Mutating a nanobody against a cupin domain protein

The target is an (S)-ureidoglycine aminohydrolase cupin domain-containing protein from Actinomycetes.

Target sequence: MSELAAGQGVDASDVALQHTAVEDWQRVTGDPTTASAPLGSLGELEIGLWEMSGGTMRDVEADEFFVVLTGAGVIDFDDPGLPPLQIGPGSVVRLADGMHTTWTITDGPLRKLYLT

Starting nanobody, numbered sequentially along the chain: EVQLVESGGGLVQPGGSLRLSCAASGYTGSFYAMGWYRQAPGKGREFVAAIVRGVYTYYADSVKGRFTISRDNSKNTVYLQMNSLRAEDTAVYYCAARKGKYSERKYWGQGTQVTVSS

The predicted pose of the binder on its target:
Amino acid sequence: MSELAAGQGVDASDVALQHTAVEDWQRVTGDPTTASAPLGSLGELEIGLWEMSGGTMRDVEADEFFVVLTGAGVIDFDDPGLPPLQIGPGSVVRLADGMHTTWTITDGPLRKLYLT
Amino acid sequence: EVQLVESGGGLVQPGGSLRLSCAASGYTGSFYAMGWYRQAPGKGREFVAAIVRGVYTYYADSVKGRFTISRDNSKNTVYLQMNSLRAEDTAVYYCAARKGKYSERKYWGQGTQVTVSS
């Protein structure tokens, strides 16, 4: 996937992504798959796309913002002080480096644009 | 270029122990994840253990309680302490690493042979 040059654009929902099974340590229920591709950088930030098929996976997060483009699900946090977060198109979410999460995708695949 | 070099394999009796090391070079940052996989003759590669963000550890059920993954903070080096070894642990053990959470490329070492035999 080539990075976008200044003046170029893409419809993020139309970008083809190649899915692979999540790592064994990430799988919780079902057989979710994920895919990702960079779109480019702005300063220090990497901007790209990530997608998860239906199912449940655990993950360890990076410092990022993301916006959900399509799909819907729930993020559960290991931190008991953080309630589950419902996400769907238009959701903007902040994740901090090292957060331990569990993603359940109920209306899949879920595609997000991330900045990290 | 990133290079991963495994060491510490060998022949050991059932019930014995080995410690594998994997040293990374050609990269000055911290890897998002490092881990160990193994492949026995005639079988597919299987997950053994991972350390994510240098602190979160995960194990395959078949090795849980017997193997411990750890990291040397100073040199992008990971270890696999293998205790109570069994014949079914016989395999080539591969180190793997991923630079970032969203990086699709996984780097692999050449492997080190572990043989558990009486």

All structures and binding effects described here are predicted by computation, and none is measured in a laboratory.

What does Y58R do in the binder's CDR2? It is predicted to be deleterious. The original tyrosine rests against the target's Trp25 and hydrogen-bonds to its His100. Arginine keeps the Trp25 contact but loses the bond and brings a positive charge beside the target's own Arg58, which probably repels it.

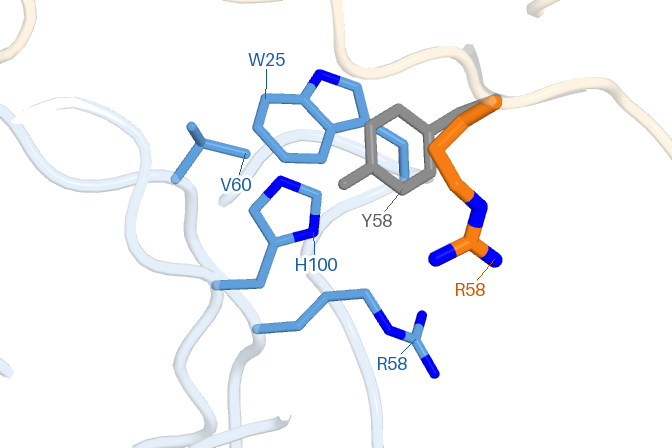
Y58R near target Trp25, Arg58, Val60 and His100, with the old side chain gray, the new one orange and target residues blue. Each close-up shows one of several predicted models, with close polar atoms joined by dashes; a bond that most other predictions lack is treated as absent in the text.

How does Y102Q in CDR3 fare? Predicted affinity falls sharply. Binder Tyr102 nestles among target Trp50, Glu64, Lys112, Tyr114 and Thr116, hydrogen-bonding to Glu64 and Lys112. Glutamine retains only the Tyr114 contact and a backbone hydrogen bond to target Ser36, suggesting that it cannot fill this pocket.

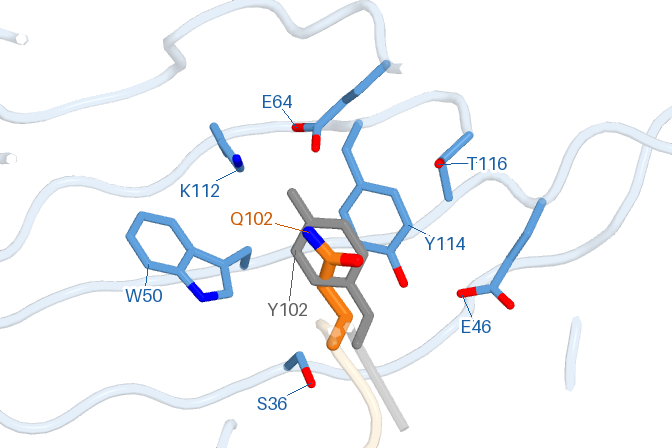
Y102Q among target Ser36, Trp50, Glu64, Lys112 and Tyr114.

What about Y102R at the same site? Computed binding goes down. Arginine forms a salt bridge with target Glu64 and still meets Tyr114, but it lies near the positive Lys112 and gives up most of the ring's packing. One favorable charge pair apparently cannot make up the difference.

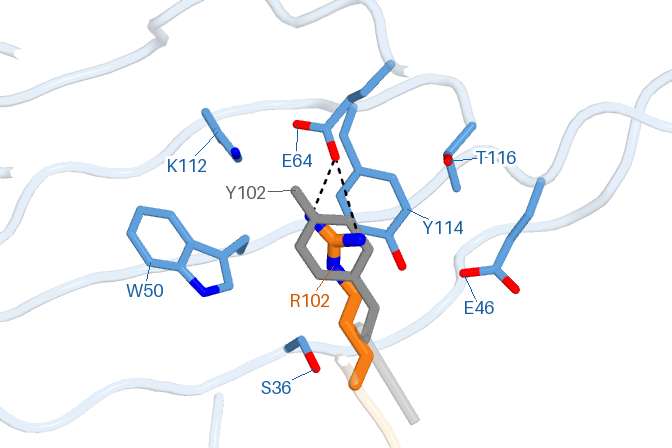
Y102R among target Trp50, Glu64, Lys112 and Tyr114.

Back in CDR2, what follows from Y58L? The result is a poorer predicted binder. Leucine still lies against target Trp25, but it has no aromatic ring and cannot hydrogen-bond to His100. This round alone does not show which loss matters.

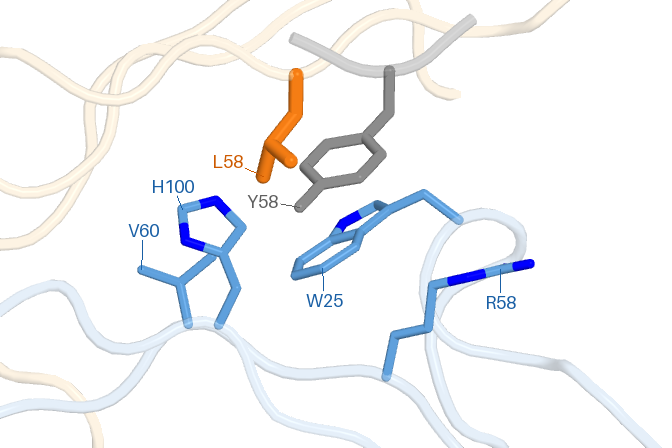
Y58L beside target Trp25, Arg58, Val60 and His100.

What happens when Y102L and E104D are combined in CDR3? The pair is predicted to be strongly deleterious. In the target's pocket, leucine contacts only Tyr114. Binder Glu104 hydrogen-bonds to the backbone of target Ser36, whereas the shorter aspartate finds no lasting partner. Losing the tyrosine is a plausible cause, though the two effects are not separated.

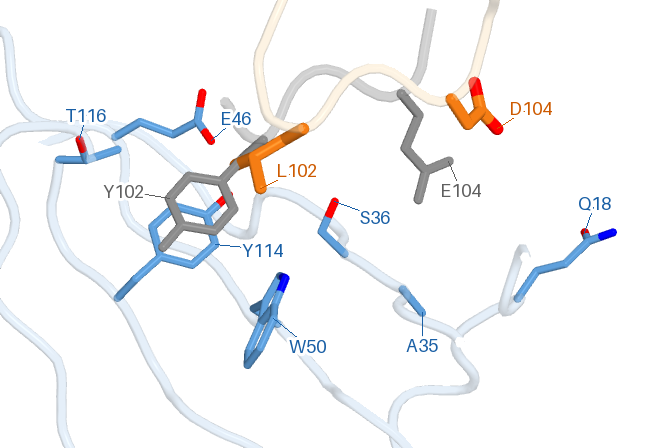
Y102L and E104D with target Ala35, Ser36, Trp50 and Tyr114.

How do Y58G and E104L behave together? They are predicted to be neutral, so the starting sequence remains the working design. Glycine loses the bond to target His100 and only grazes Trp25, while leucine trades the bond to target Ser36 for faint contact with Ser36 and Pro38. Binder Tyr56 now leans on Trp25. Either that contact or the change at 104 may offset the missing ring.

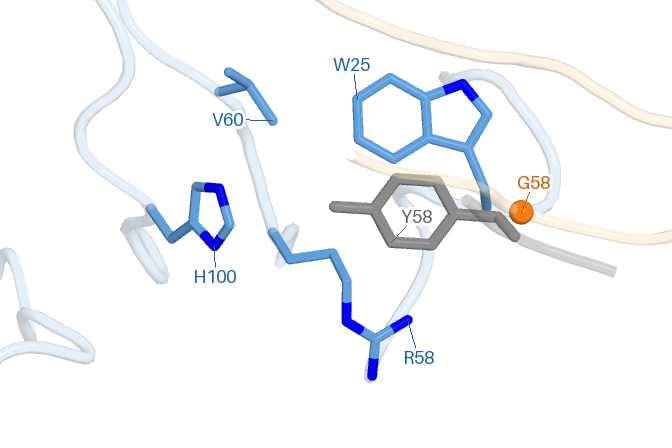
Y58G beside target Trp25, Arg58, Val60 and His100.

And if the pair is Y58F and E104T? Predicted affinity rises, and both mutations enter the working design. Phenylalanine gives up the bond to target His100 but lies against Trp25 and Val60, a nonpolar surface suited to its ring. Threonine loses the bond to target Ser36 and merely brushes it. These contacts do not reveal which mutation brings the gain.

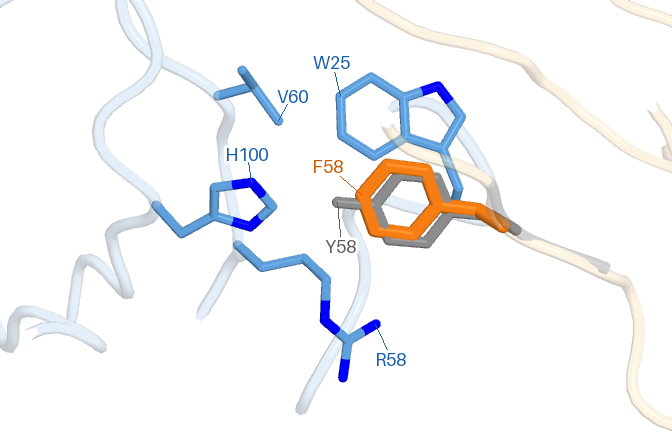
Y58F beside target Trp25, Arg58, Val60 and His100.

What comes of V52R in CDR2 with K101R in CDR3? Computed binding drops steeply. Binder Val52 sits against target Trp25 and Val60. Arginine there loses Val60 and forms a salt bridge with target Asp59, while binder Tyr32 loses its hydrogen bond to that aspartate. At 101, arginine preserves lysine's salt bridges to target Asp59 and Glu61. Suspicion therefore falls on the long, charged residue at 52, although neither mutation is tested alone.

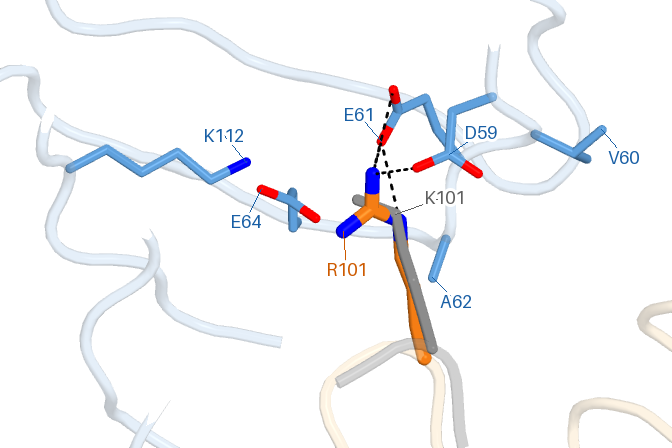
K101R near target Asp59, Glu61, Ala62 and Lys112.

What is the effect of Y102S? It makes a much poorer predicted binder. Serine keeps the backbone bond to target Ser36 and the contact with Tyr114, but seems too short to reach Trp50, Glu64 and Lys112 as tyrosine does.

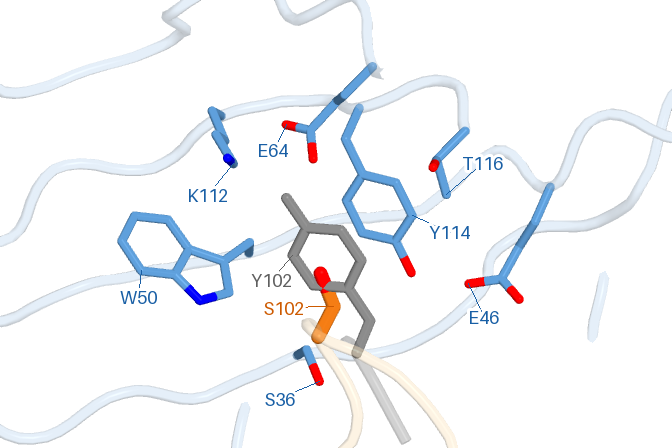
Y102S among target Ser36, Trp50, Glu64, Lys112 and Tyr114.

What is the effect of Y56S in CDR2? It is predicted to be beneficial and joins the working design. Binder Tyr56 lies against target Val60 and His100. Serine instead hydrogen-bonds to His100, and binder Arg53 settles against Val60. A small polar side chain appears to suit this spot, even though a salt bridge from binder Arg98 to target Glu23 disappears in this round.

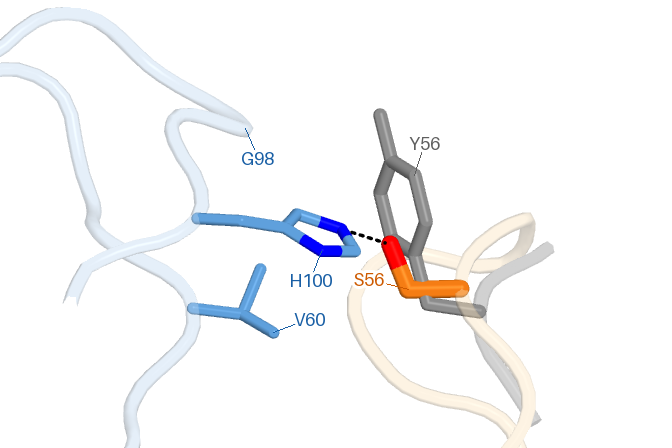
Y56S beside target Val60, Gly98 and His100.

Where does S56G lead? Predicted affinity falls. Glycine has no hydroxyl to bond with target His100 and scarcely reaches it, which suggests that being small is not enough here.

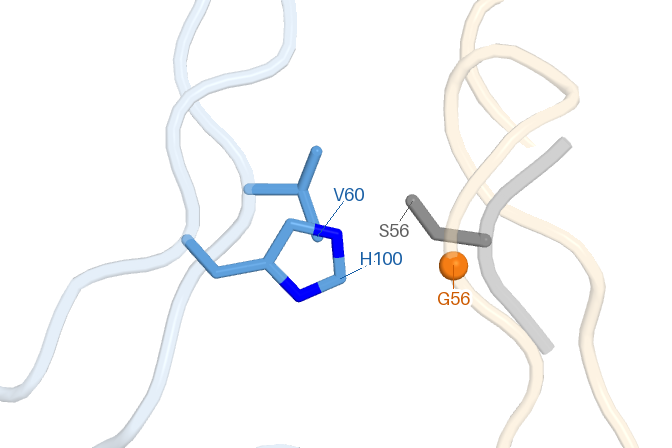
S56G beside target Val60 and His100.

How does the working design respond to S56H with T104D? Computed binding goes down a long way. Histidine keeps a hydrogen bond to target His100 and adds packing against it and Val60. Aspartate, like threonine, only skims target Ser36, and binder Lys101 loses contact with target Ala62. The contacts do not readily explain so large a loss, and either mutation could be responsible.

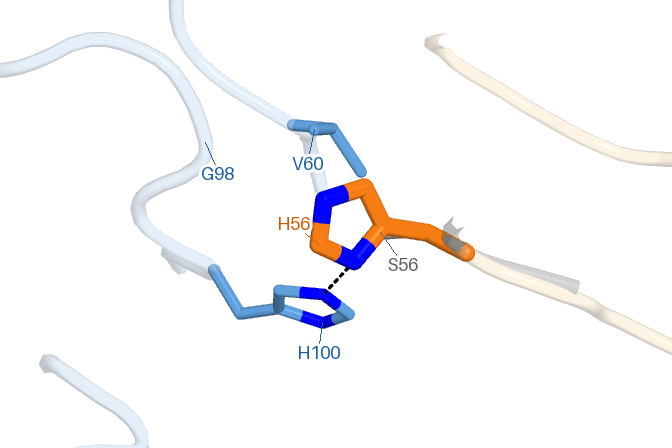
S56H beside target Val60, Gly98 and His100.

What does S56R do on its own? This mutation is predicted to be deleterious. Arginine stretches across target Val60 and His100, exchanging serine's bond to His100 for one to the backbone of target Gly98. As with tyrosine, a larger contact surface at 56 seems to be worth less than serine's compact hydrogen bond.

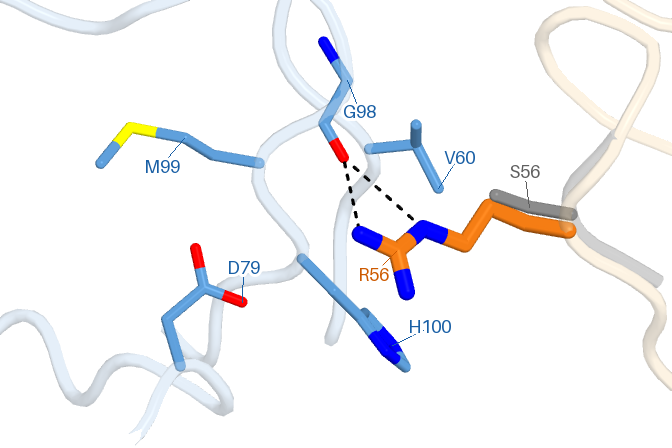
S56R near target Val60, Gly98, Met99 and His100.

In CDR1, what does A33Q change? It gives a better predicted binder and is carried forward. Binder Ala33 has no consistent contact with the target, whereas glutamine reaches target Trp25, lying against it and forming a hydrogen bond. The gain probably comes from these added interactions, since tryptophan offers both a broad ring and a polar NH group.

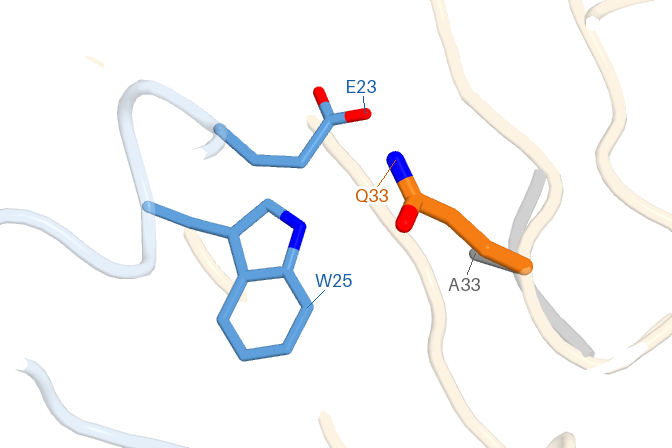
A33Q beside target Glu23 and Trp25.

How does V52I compare with the working design? Predicted affinity is about the same, and valine stays. Isoleucine meets the same target residues, Trp25 and Val60, while binder Arg53 loses its contact with Val60. The site appears to tolerate a slightly larger nonpolar group without rewarding it.

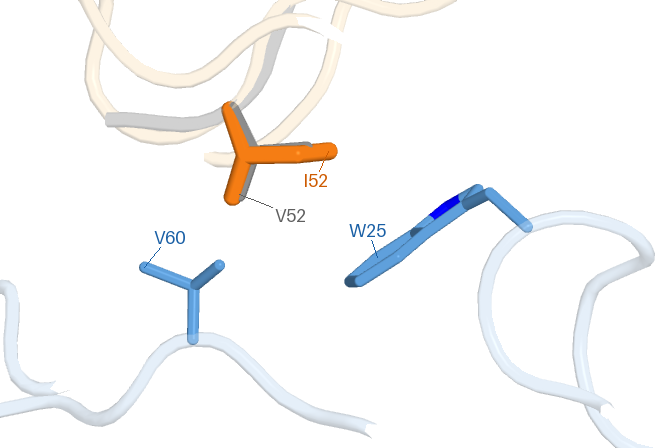
V52I beside target Trp25 and Val60.

What happens with F58L? Computed binding goes down sharply. In the working design, binder Phe58 spans target Trp25, Arg58 and Val60. Leucine reaches only Trp25, and binder Gln33 loses its hydrogen bond to that residue. The flat ring may both cover this patch and support the neighboring bond.

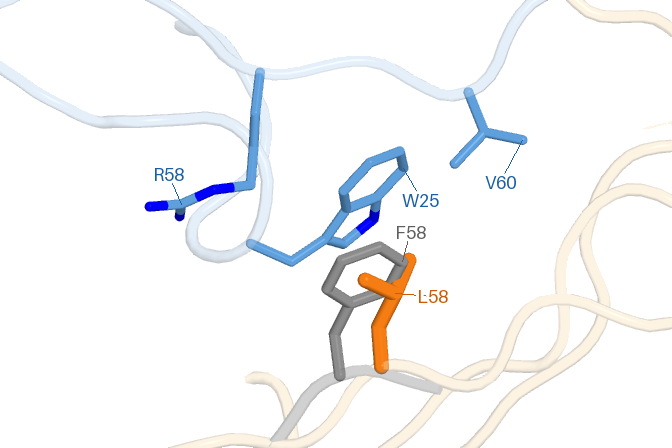
F58L beside target Trp25, Arg58 and Val60.

And with F58Y? The mutation is predicted to be neutral, so phenylalanine is retained. Tyrosine keeps only the contact with target Trp25 and does not regain the bond to His100. The two rings seem roughly interchangeable here, which hints that E104T contributed to the earlier paired gain, although the surrounding sequence has since changed.

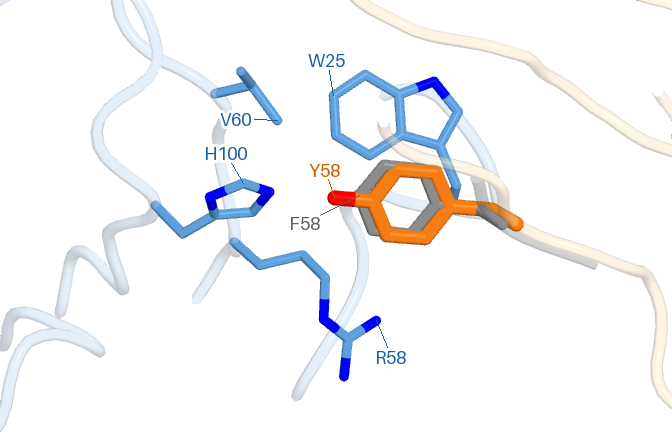
F58Y beside target Trp25, Arg58, Val60 and His100.

What do K101G and Y102N do together? Predicted affinity falls, and neither is kept. Glycine removes the salt bridges to target Asp59 and Glu61. Asparagine preserves the hydrogen bonds to target Ser36, Glu64 and Lys112, but its packing shrinks to Trp50 and Tyr114. Lost charge pairing, a less well filled pocket or both could account for the result.

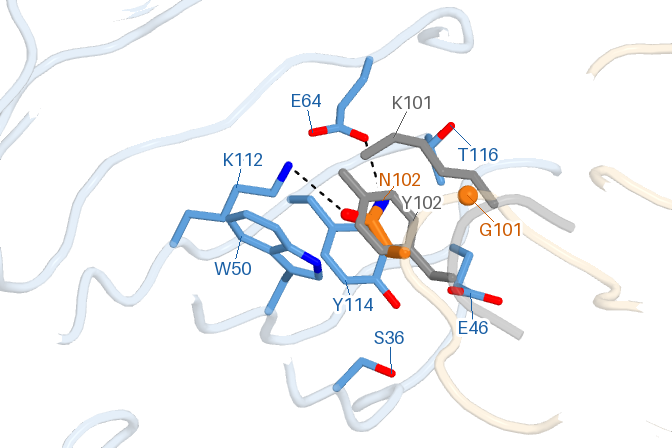
Y102N and K101G with target Ser36, Trp50, Glu64, Lys112 and Tyr114.

The best design overall carries A33Q, Y56S, Y58F and E104T. It is a far better predicted binder than the starting nanobody, and its interface is modelled with confidence.

Final sequence: EVQLVESGGGLVQPGGSLRLSCAASGYTGSFYQMGWYRQAPGKGREFVAAIVRGVSTFYADSVKGRFTISRDNSKNTVYLQMNSLRAEDTAVYYCAARKGKYSTRKYWGQGTQVTVSS

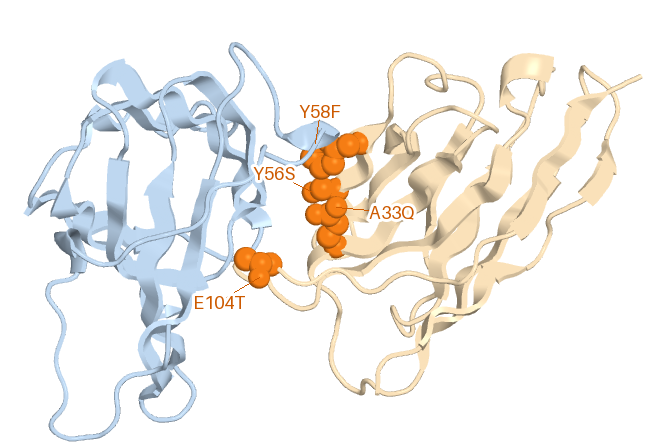
The whole final complex, with the target pale blue, the binder pale orange and side chains that differ from the start shown as orange spheres.

Against this target, the predictions favor tyrosine at binder position 102, where one side chain both fills the pocket lined by target Trp50 and Tyr114 and hydrogen-bonds to Glu64 and Lys112. Around target Trp25 and Val60, they favor a binder with an aromatic ring at 58, valine or isoleucine at 52, and glutamine at 33. Serine does best at 56, bonding to target His100. Threonine is compatible with 104, where the original hydrogen bond appears dispensable.

The best model also pairs the target's acidic residues with positive side chains: binder Lys101 with Asp59 and Glu61, binder Arg53 with Asp97, and binder Arg98 and Lys106 with Glu23. Binder Tyr32, Tyr37 and Phe47 add hydrogen bonds and packing, though none of these supporting positions is mutated alone.

The predictions argue against replacing binder Tyr102, against leucine or arginine at 58, and against glycine or bulky residues at 56. Arginine at 52, substitutions at 101 and aspartate at 104 also call for caution, with the caveat that they appear only in paired mutations.